# Mutating a minibinder against a bacterial alpha/beta hydrolase fold protein

The target is a bacterial alpha/beta hydrolase fold domain-containing protein.

Target sequence: MASKEFHAMQEAMAARPVPPPPADIAEQRSRIDEAMAQMPLAEGTVAEPFVRGGVPGIECRPVDVADNAPIVLYFHGGGFRIASALAYRSYGSHLAAVLSARVLLVEYRLAPEHKFPKAVDDCFVVWESLLAEGIDTGRIVIAGDSAGGGLAASVTMHALADGVLPAGVICCSPWVDLTITADTYDTNAESDKLFSRTSAEEAAPAYLGGADPMNPIASPLFGDWDGAPPLLILVGDAEVLLDDSRKLADVAKAAGVDVTLSIYPEMPHIWTMSYPAFPEAVEGVTEMAEFVARVTA

Starting binder: MKDSLMEDVAEFFEKIENNPDMTYSEVKKEFLELSKKAVKVIEEDEDDENRAFAYFVLFILLYFLLFGFDWYRFRRRRRRRRRRRR

A model of the two together, with the target as the first chain:
Amino acid sequence: MASKEFHAMQEAMAARPVPPPPADIAEQRSRIDEAMAQMPLAEGTVAEPFVRGGVPGIECRPVDVADNAPIVLYFHGGGFRIASALAYRSYGSHLAAVLSARVLLVEYRLAPEHKFPKAVDDCFVVWESLLAEGIDTGRIVIAGDSAGGGLAASVTMHALADGVLPAGVICCSPWVDLTITADTYDTNAESDKLFSRTSAEEAAPAYLGGADPMNPIASPLFGDWDGAPPLLILVGDAEVLLDDSRKLADVAKAAGVDVTLSIYPEMPHIWTMSYPAFPEAVEGVTEMAEFVARVTA
Amino acid sequence: MKDSLMEDVAEFFEKIENNPDMTYSEVKKEFLELSKKAVKVIEEDEDDENRAFAYFVLFILLYFLLFGFDWYRFRRRRRRRRRRRR
Repeated sequence: MASKEFHAMQEAMAARPVPPPPADIAEQRSRIDEAMAQMPLAEGTVAEPFVRGGVPGIECRPVDVADNAPIVLYFHGGGFRIASALAYRSYGSHLAAVLSARVLLVEYRLAPEHKFPKAVDDCFVVWESLLAEGIDTGRIVIAGDSAGGGLAASVTMHALADGVLPAGVICCSPWVDLTITADTYDTNAESDKLFSRTSAEEAAPAYLGGADPMNPIASPLFGDWDGAPPLLILVGDAEVLLDDSRKLADVAKAAGVDVTLSIYPEMPHIWTMSYPAFPEAVEGVTEMAEFVARVTA
Repeated sequence: MKDSLMEDVAEFFEKIENNPDMTYSEVKKEFLELSKKAVKVIEEDEDDENRAFAYFVLFILLYFLLFGFDWYRFRRRRRRRRRRRR
């Protein structure tokens, strides 16, 4: 049963009037960036732009971060179509503080302007840039939420094919099956206030641009997970994407991967991004911190 | 001050409820003003409960601005039309 703090937040948001809808995707993106950029950075952290292999991003880190600290290569959510490294700056700084890590938020190209595989390619270029610098892959964790959780899995499939692996992978509420065929799209339709079959059916074609949704880089659920690094999957049981997580855990386990699937009762899509507003967000980020410490030890 | 911030949150939502024709720019202006107050509490108030409440306020406002209009565009209009036809 979820915390009183979570229920209070859920109640506070229920049945409230909403702002006028955006006119187009450009306005939607600017609203998201402006609103999320208001969130404060974690105390004692900095957020600085980077360009790696020609791909821009933002690095969040504690001011006193250790030279050998973990590096978290992070891919933001937003259905491949919205959000940004700027929008995730505050969350990235909180992850950096809690994990005692350098968190690299990748500004990957967005759909529909840049279709599959452009977002994956950008994310993979940043991964390759870390290798080119001689960074010990035992320090690198690849992570993401929602569509970015899918990108984390997709980049891992590329890395696995190359035989050079990160220390671990974290998928928060991941979207890994763009066929949109999971039962939980229907059974959790009422409980999920943030994502739906309808939103998935809008986003997936915009991203795929005619590519086969069964392509294992587009939908990493269909990839070969044999030899993949330790995998942490966080998902709320209220999500339409619950079965994306369950199925990912199943295929990875069947391949012999060290998988931890943590299903949080009542939690909505990407709830850890509300850190530290309620206990379940704190618990999720704490579990991420424990995983990073374990796999980079 | 927790009580002052609670009153400001209530006033924010009351203004929006009573003015359904507000533009996004007008709503954003109110949001930014309230957000600044909450950030100030986070940065300056030494009481852990006051800071936790200020984070709570920021996330309510953030969810309202981001998921409220996605929720509105996607769920409320379509659910309202389906319910009326049943």

All structures and binding effects here are predicted by computation, with nothing measured experimentally.

1. The first variant combines I16->L in binder helix 1 with W71->R and R75->E in helix 3. I16 touches target P17, while W71 and R75 lie against target K193. Predicted binding is essentially unchanged, so the starting design stays. L16 keeps its contact, R71 hydrogen-bonds to the backbone of target M13, and E75 finds no steady partner. The new bond may offset the lost packing.

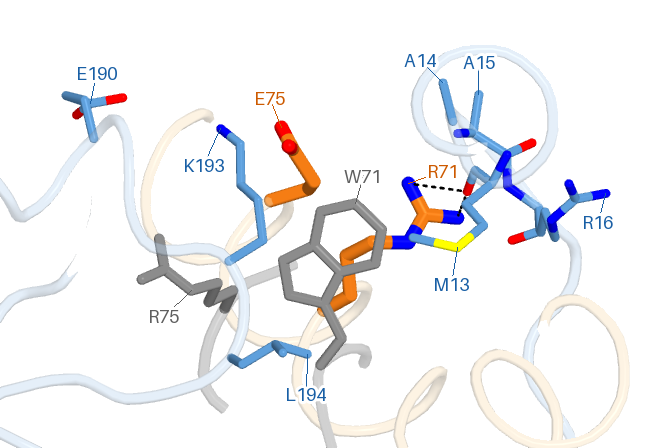
W71->R and R75->E near target M13 and K193, with old side chains gray, new ones orange and target residues blue. Each close-up shows one of several predicted models, with close polar atoms joined by dashes; the text follows the consensus of the predictions, so the two can differ.

2. L32->I changes a helix 2 contact with target Q38. In helix 3, Y55->N replaces a ring on target H94 and P276, and F56->L one on target A8 and M9. The variant ranks far below the start. It has no reliable binding pose, so lost aromatic packing is only a plausible cause.

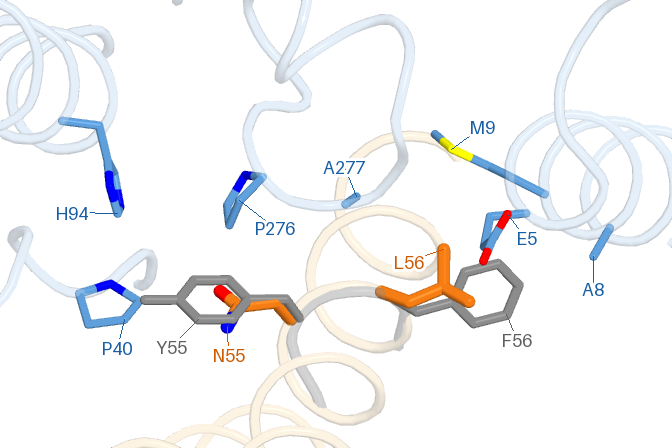
F56->L and Y55->N beside target A8, M9, H94 and P276.

3. F59->A, F74->R and R75->S all fall in helix 3. F59 nestles among target M9, M39, M273, S274, Y275 and A277, F74 has no steady partner, and R75 meets target K193. Predicted affinity is lower than the start's. The binder shifts, A59 and R74 only graze the target, and S75 disengages. Alanine probably leaves the largely nonpolar pocket underfilled.

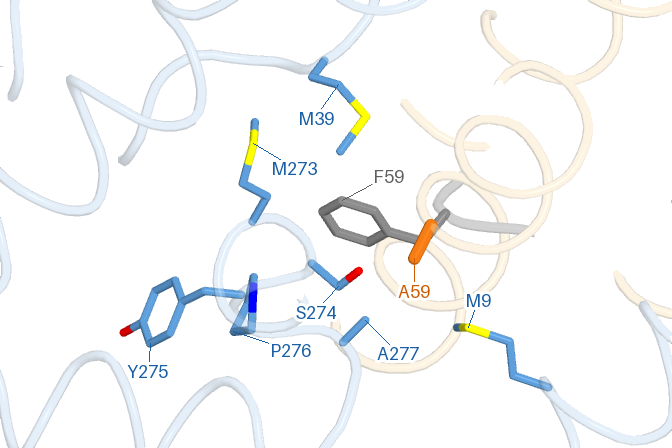
F59->A among target M9, M39, S274 and A277.

4. Next come F13->Q, F31->W and F59->H, one per helix. F13 rests on target R16, F31 on target A35 and Q38, and F59 in that pocket. The result ranks about level with the start, which is kept. Q13 brushes target A12, W31 preserves the old contacts, and H59 still reaches target M9, M39, S274 and A277. A more polar ring apparently serves at 59.

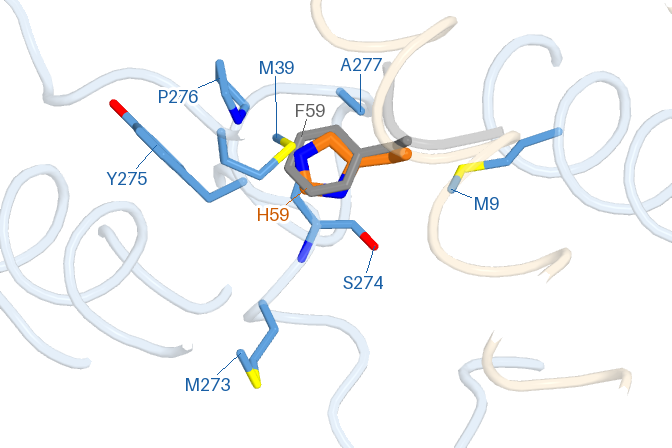
F59->H among target M9, M39, S274 and A277.

5. Y24->Q and F31->H alter helix 2 where it meets target R31, A35 and Q38. Y63->S replaces a helix 3 tyrosine that touches target M9 and M13 and hydrogen-bonds to S274. This variant underperforms the start in silico. Reduced hydrophobic surface could be responsible, but its placement is too uncertain to tell.

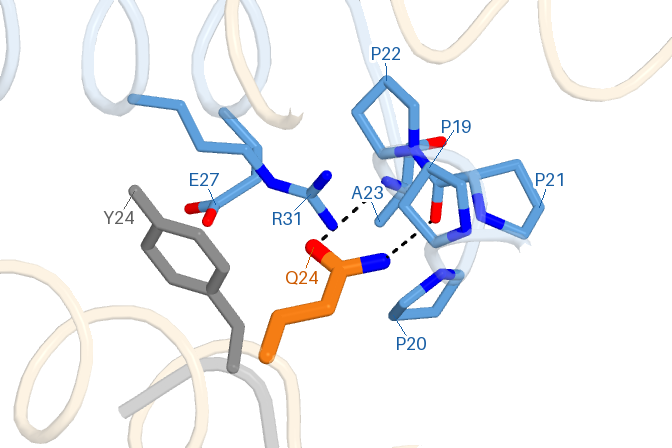
Y24->Q near target P19, P21 and R31.

6. V39->T changes a helix 2 residue grazing target Q38 and P40. It comes with F56->Q, at the contact with target A8 and M9, and D70->E, at an unengaged helix 3 position. The variant scores far above the start and becomes the best design so far. T39 settles against target P40, Q56 hydrogen-bonds to the backbone of target A277, and E70 lightly touches target K193, L194 and S199. Glutamine's amide may anchor helix 3, though no mutation is tested alone.

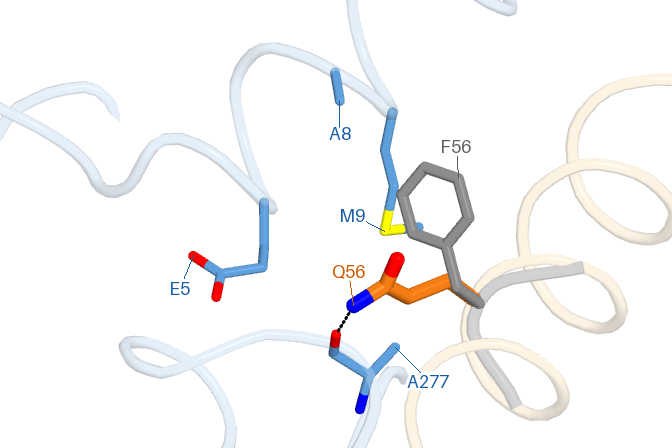
F56->Q with target A8, M9 and A277.

7. I16->L, L62->A and F64->V are made on this new background. I16 skims target P17. In helix 3, L62 covers target A35, M36 and M39, and F64 covers target P17, V18 and P19. Predicted binding is reduced, and the mutations are dropped. L16 sits against P17, but A62 hardly reaches its patch and V64 retains only P19. The smaller side chains likely bury less nonpolar surface.

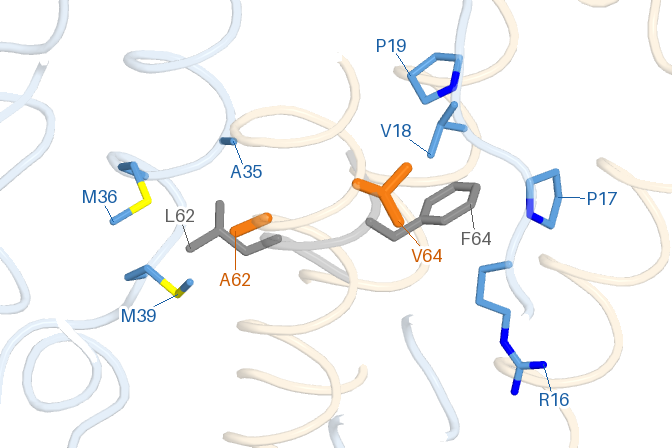
F64->V and L62->A facing target P17, P19, M36 and M39.

8. E17->D shortens a helix 1 residue that touches target P17 and forms a salt bridge with target R16. Y24->L changes the contact with target R31, and Y63->A those with target M13 and S274. The variant ranks far lower than the best design so far, with no dependable pose. As in variant 5, both tyrosines go together, so either loss could matter.

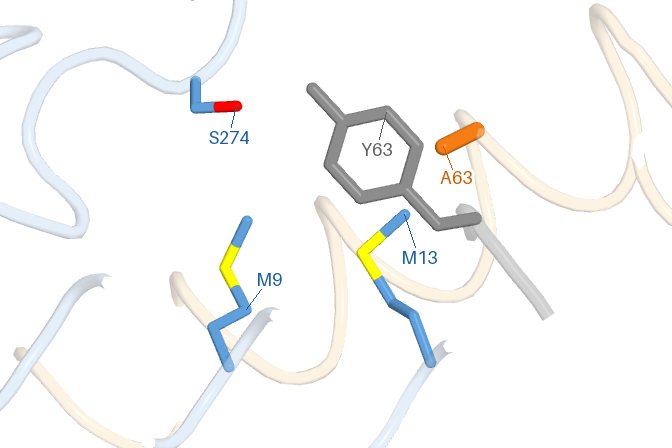
Y63->A next to target M9, M13 and S274.

9. I42->L, Y55->D and F64->N change the helix 2 contact with target P40 and the rings on target H94/P276 and P17–P19, respectively. Predicted affinity is far lower, so variant 6 stays. No convincing complex emerges. Small polar groups are presumably poor substitutes for aromatic faces against prolines.

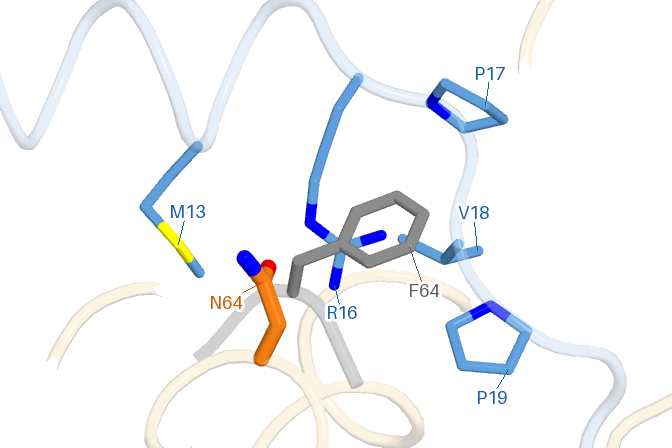
F64->N alongside target P17, V18 and P19.

10. E17->D returns with Y63->Q and W71->L. Beforehand, E17 pairs with target R16, Y63 engages target M13 and S274, and W71 touches target M13, A14 and K193. This combination outperforms variant 6 in silico and is carried forward. D17 keeps the salt bridge, Q63 makes only light contact, and L71 holds K193. Binder R75 gains a hydrogen bond to the target M13 backbone, which may help, but the contacts do not clearly explain the gain. Tyrosine at 63 is evidently dispensable here.

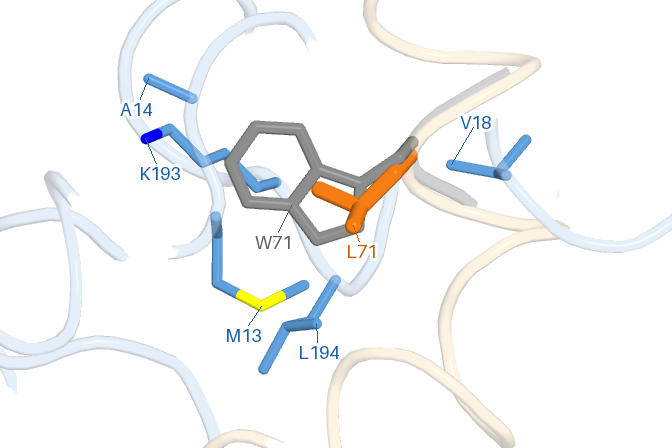
W71->L near target M13, A14 and K193.

11. Y55->D and F64->E put acids in place of the rings on target H94/P276 and M13/P17–P19. E70->M replaces a glutamate that now touches target L194 and hydrogen-bonds to S199. The variant scores far below the best design so far and cannot be placed reliably. Burying charge against largely nonpolar patches is a likely penalty.

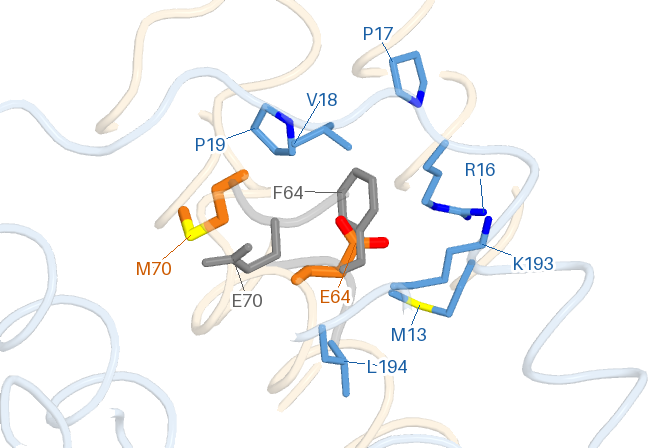
F64->E and E70->M with target M13, P17, P19 and L194.

12. F31->R, L62->Y and F64->L change residues lying on target A35, A35/M36/M39 and M13/P17–P19, respectively. Predicted binding is reduced, leaving variant 10 in place. R31 has no stable contact, Y62 keeps only M36, and L64 moves to target R16. With variant 7, this suggests that shape matters at 62 and 64, although their effects are not separated.

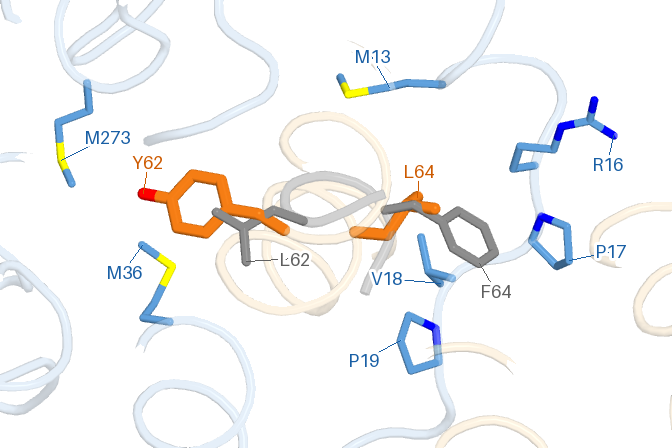
F64->L and L62->Y near target R16, P17 and M36.

13. V27->A in helix 2 accompanies A52->L and I60->Y in helix 3. V27 just reaches target P19, A52 has no steady partner, and I60 touches target M9 and A12. The variant ranks higher and becomes the best design so far. A27 fits against P19, L52 reaches target A277, and Y60 adds target M13. Binder loop residue M22 also meets target P17 and V18. Trimming one side chain while enlarging the others plausibly improves the fit.

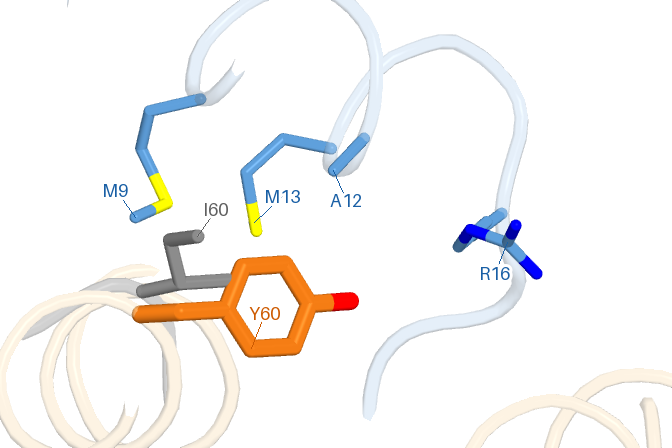
I60->Y against target M9, A12 and M13.

14. K28->Y replaces a helix 2 salt bridge to target E34, D47->N changes an unengaged loop residue, and F64->Y adds a hydroxyl to the ring on target P19. Predicted affinity is lower, and the mutations are not kept. Y28 hydrogen-bonds to E34 and the target R31 backbone, while Y64 shifts to target M13 and V18. Binder M22 and A27 lose their packing on target P17–P19. Those losses and the missing charge pair may outweigh the new bonds.

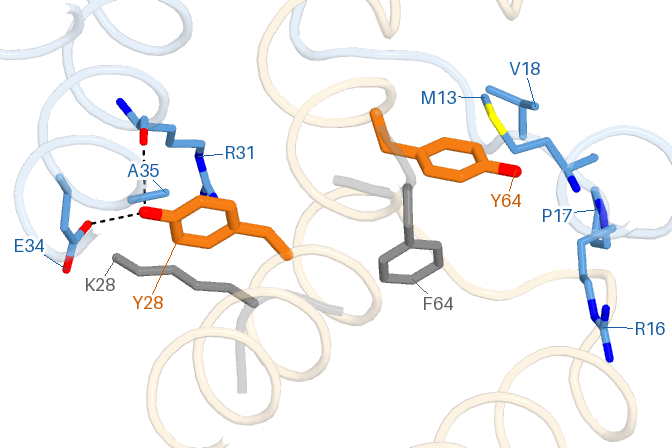
F64->Y and K28->Y with target M13, V18, R31 and E34.

The overall best is variant 13, which ranks far above the start and has a confidently predicted interface. It carries E17->D, V27->A, V39->T, A52->L, F56->Q, I60->Y, Y63->Q, D70->E and W71->L.

Final binder: MKDSLMEDVAEFFEKIDNNPDMTYSEAKKEFLELSKKATKVIEEDEDDENRLFAYQVLFYLLQFLLFGFELYRFRRRRRRRRRRRR

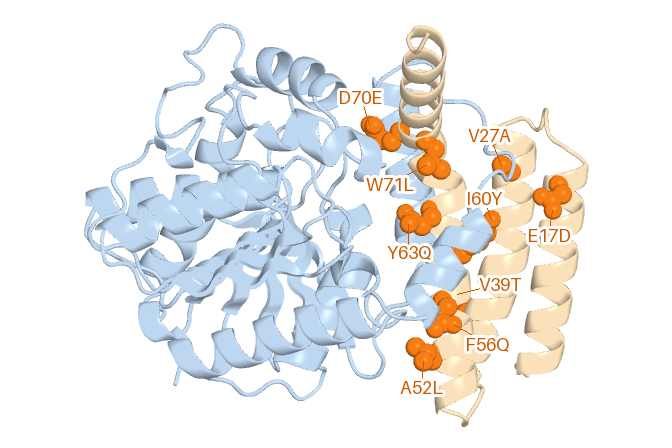
The final complex, with the target pale blue, the binder pale orange and side chains that differ from the start as orange spheres.

Against this target, the predictions favor a largely hydrophobic helix 3 face: aromatic Y55 on target H94 and P276, a ring at 59 near target M9 and S274, leucines at 62 and 66 on target A35 and M36, and phenylalanine at 64 on target P19. Small A27 and larger L52 and Y60 are favored as a set.

Around that core, they favor matched polar groups: binder Q56 with the target A277 backbone, E70 with target S199, an acid at 17 with target R16, and K28 with target E34. Position 63 accepts glutamine.

Because mutations come in groups, single-position advice is an inference. The predictions disfavor variants with small polar residues at 55, alanine at 59, alanine or tyrosine at 62, both Y24 and Y63 replaced, or any tested substitute for F64, even tyrosine.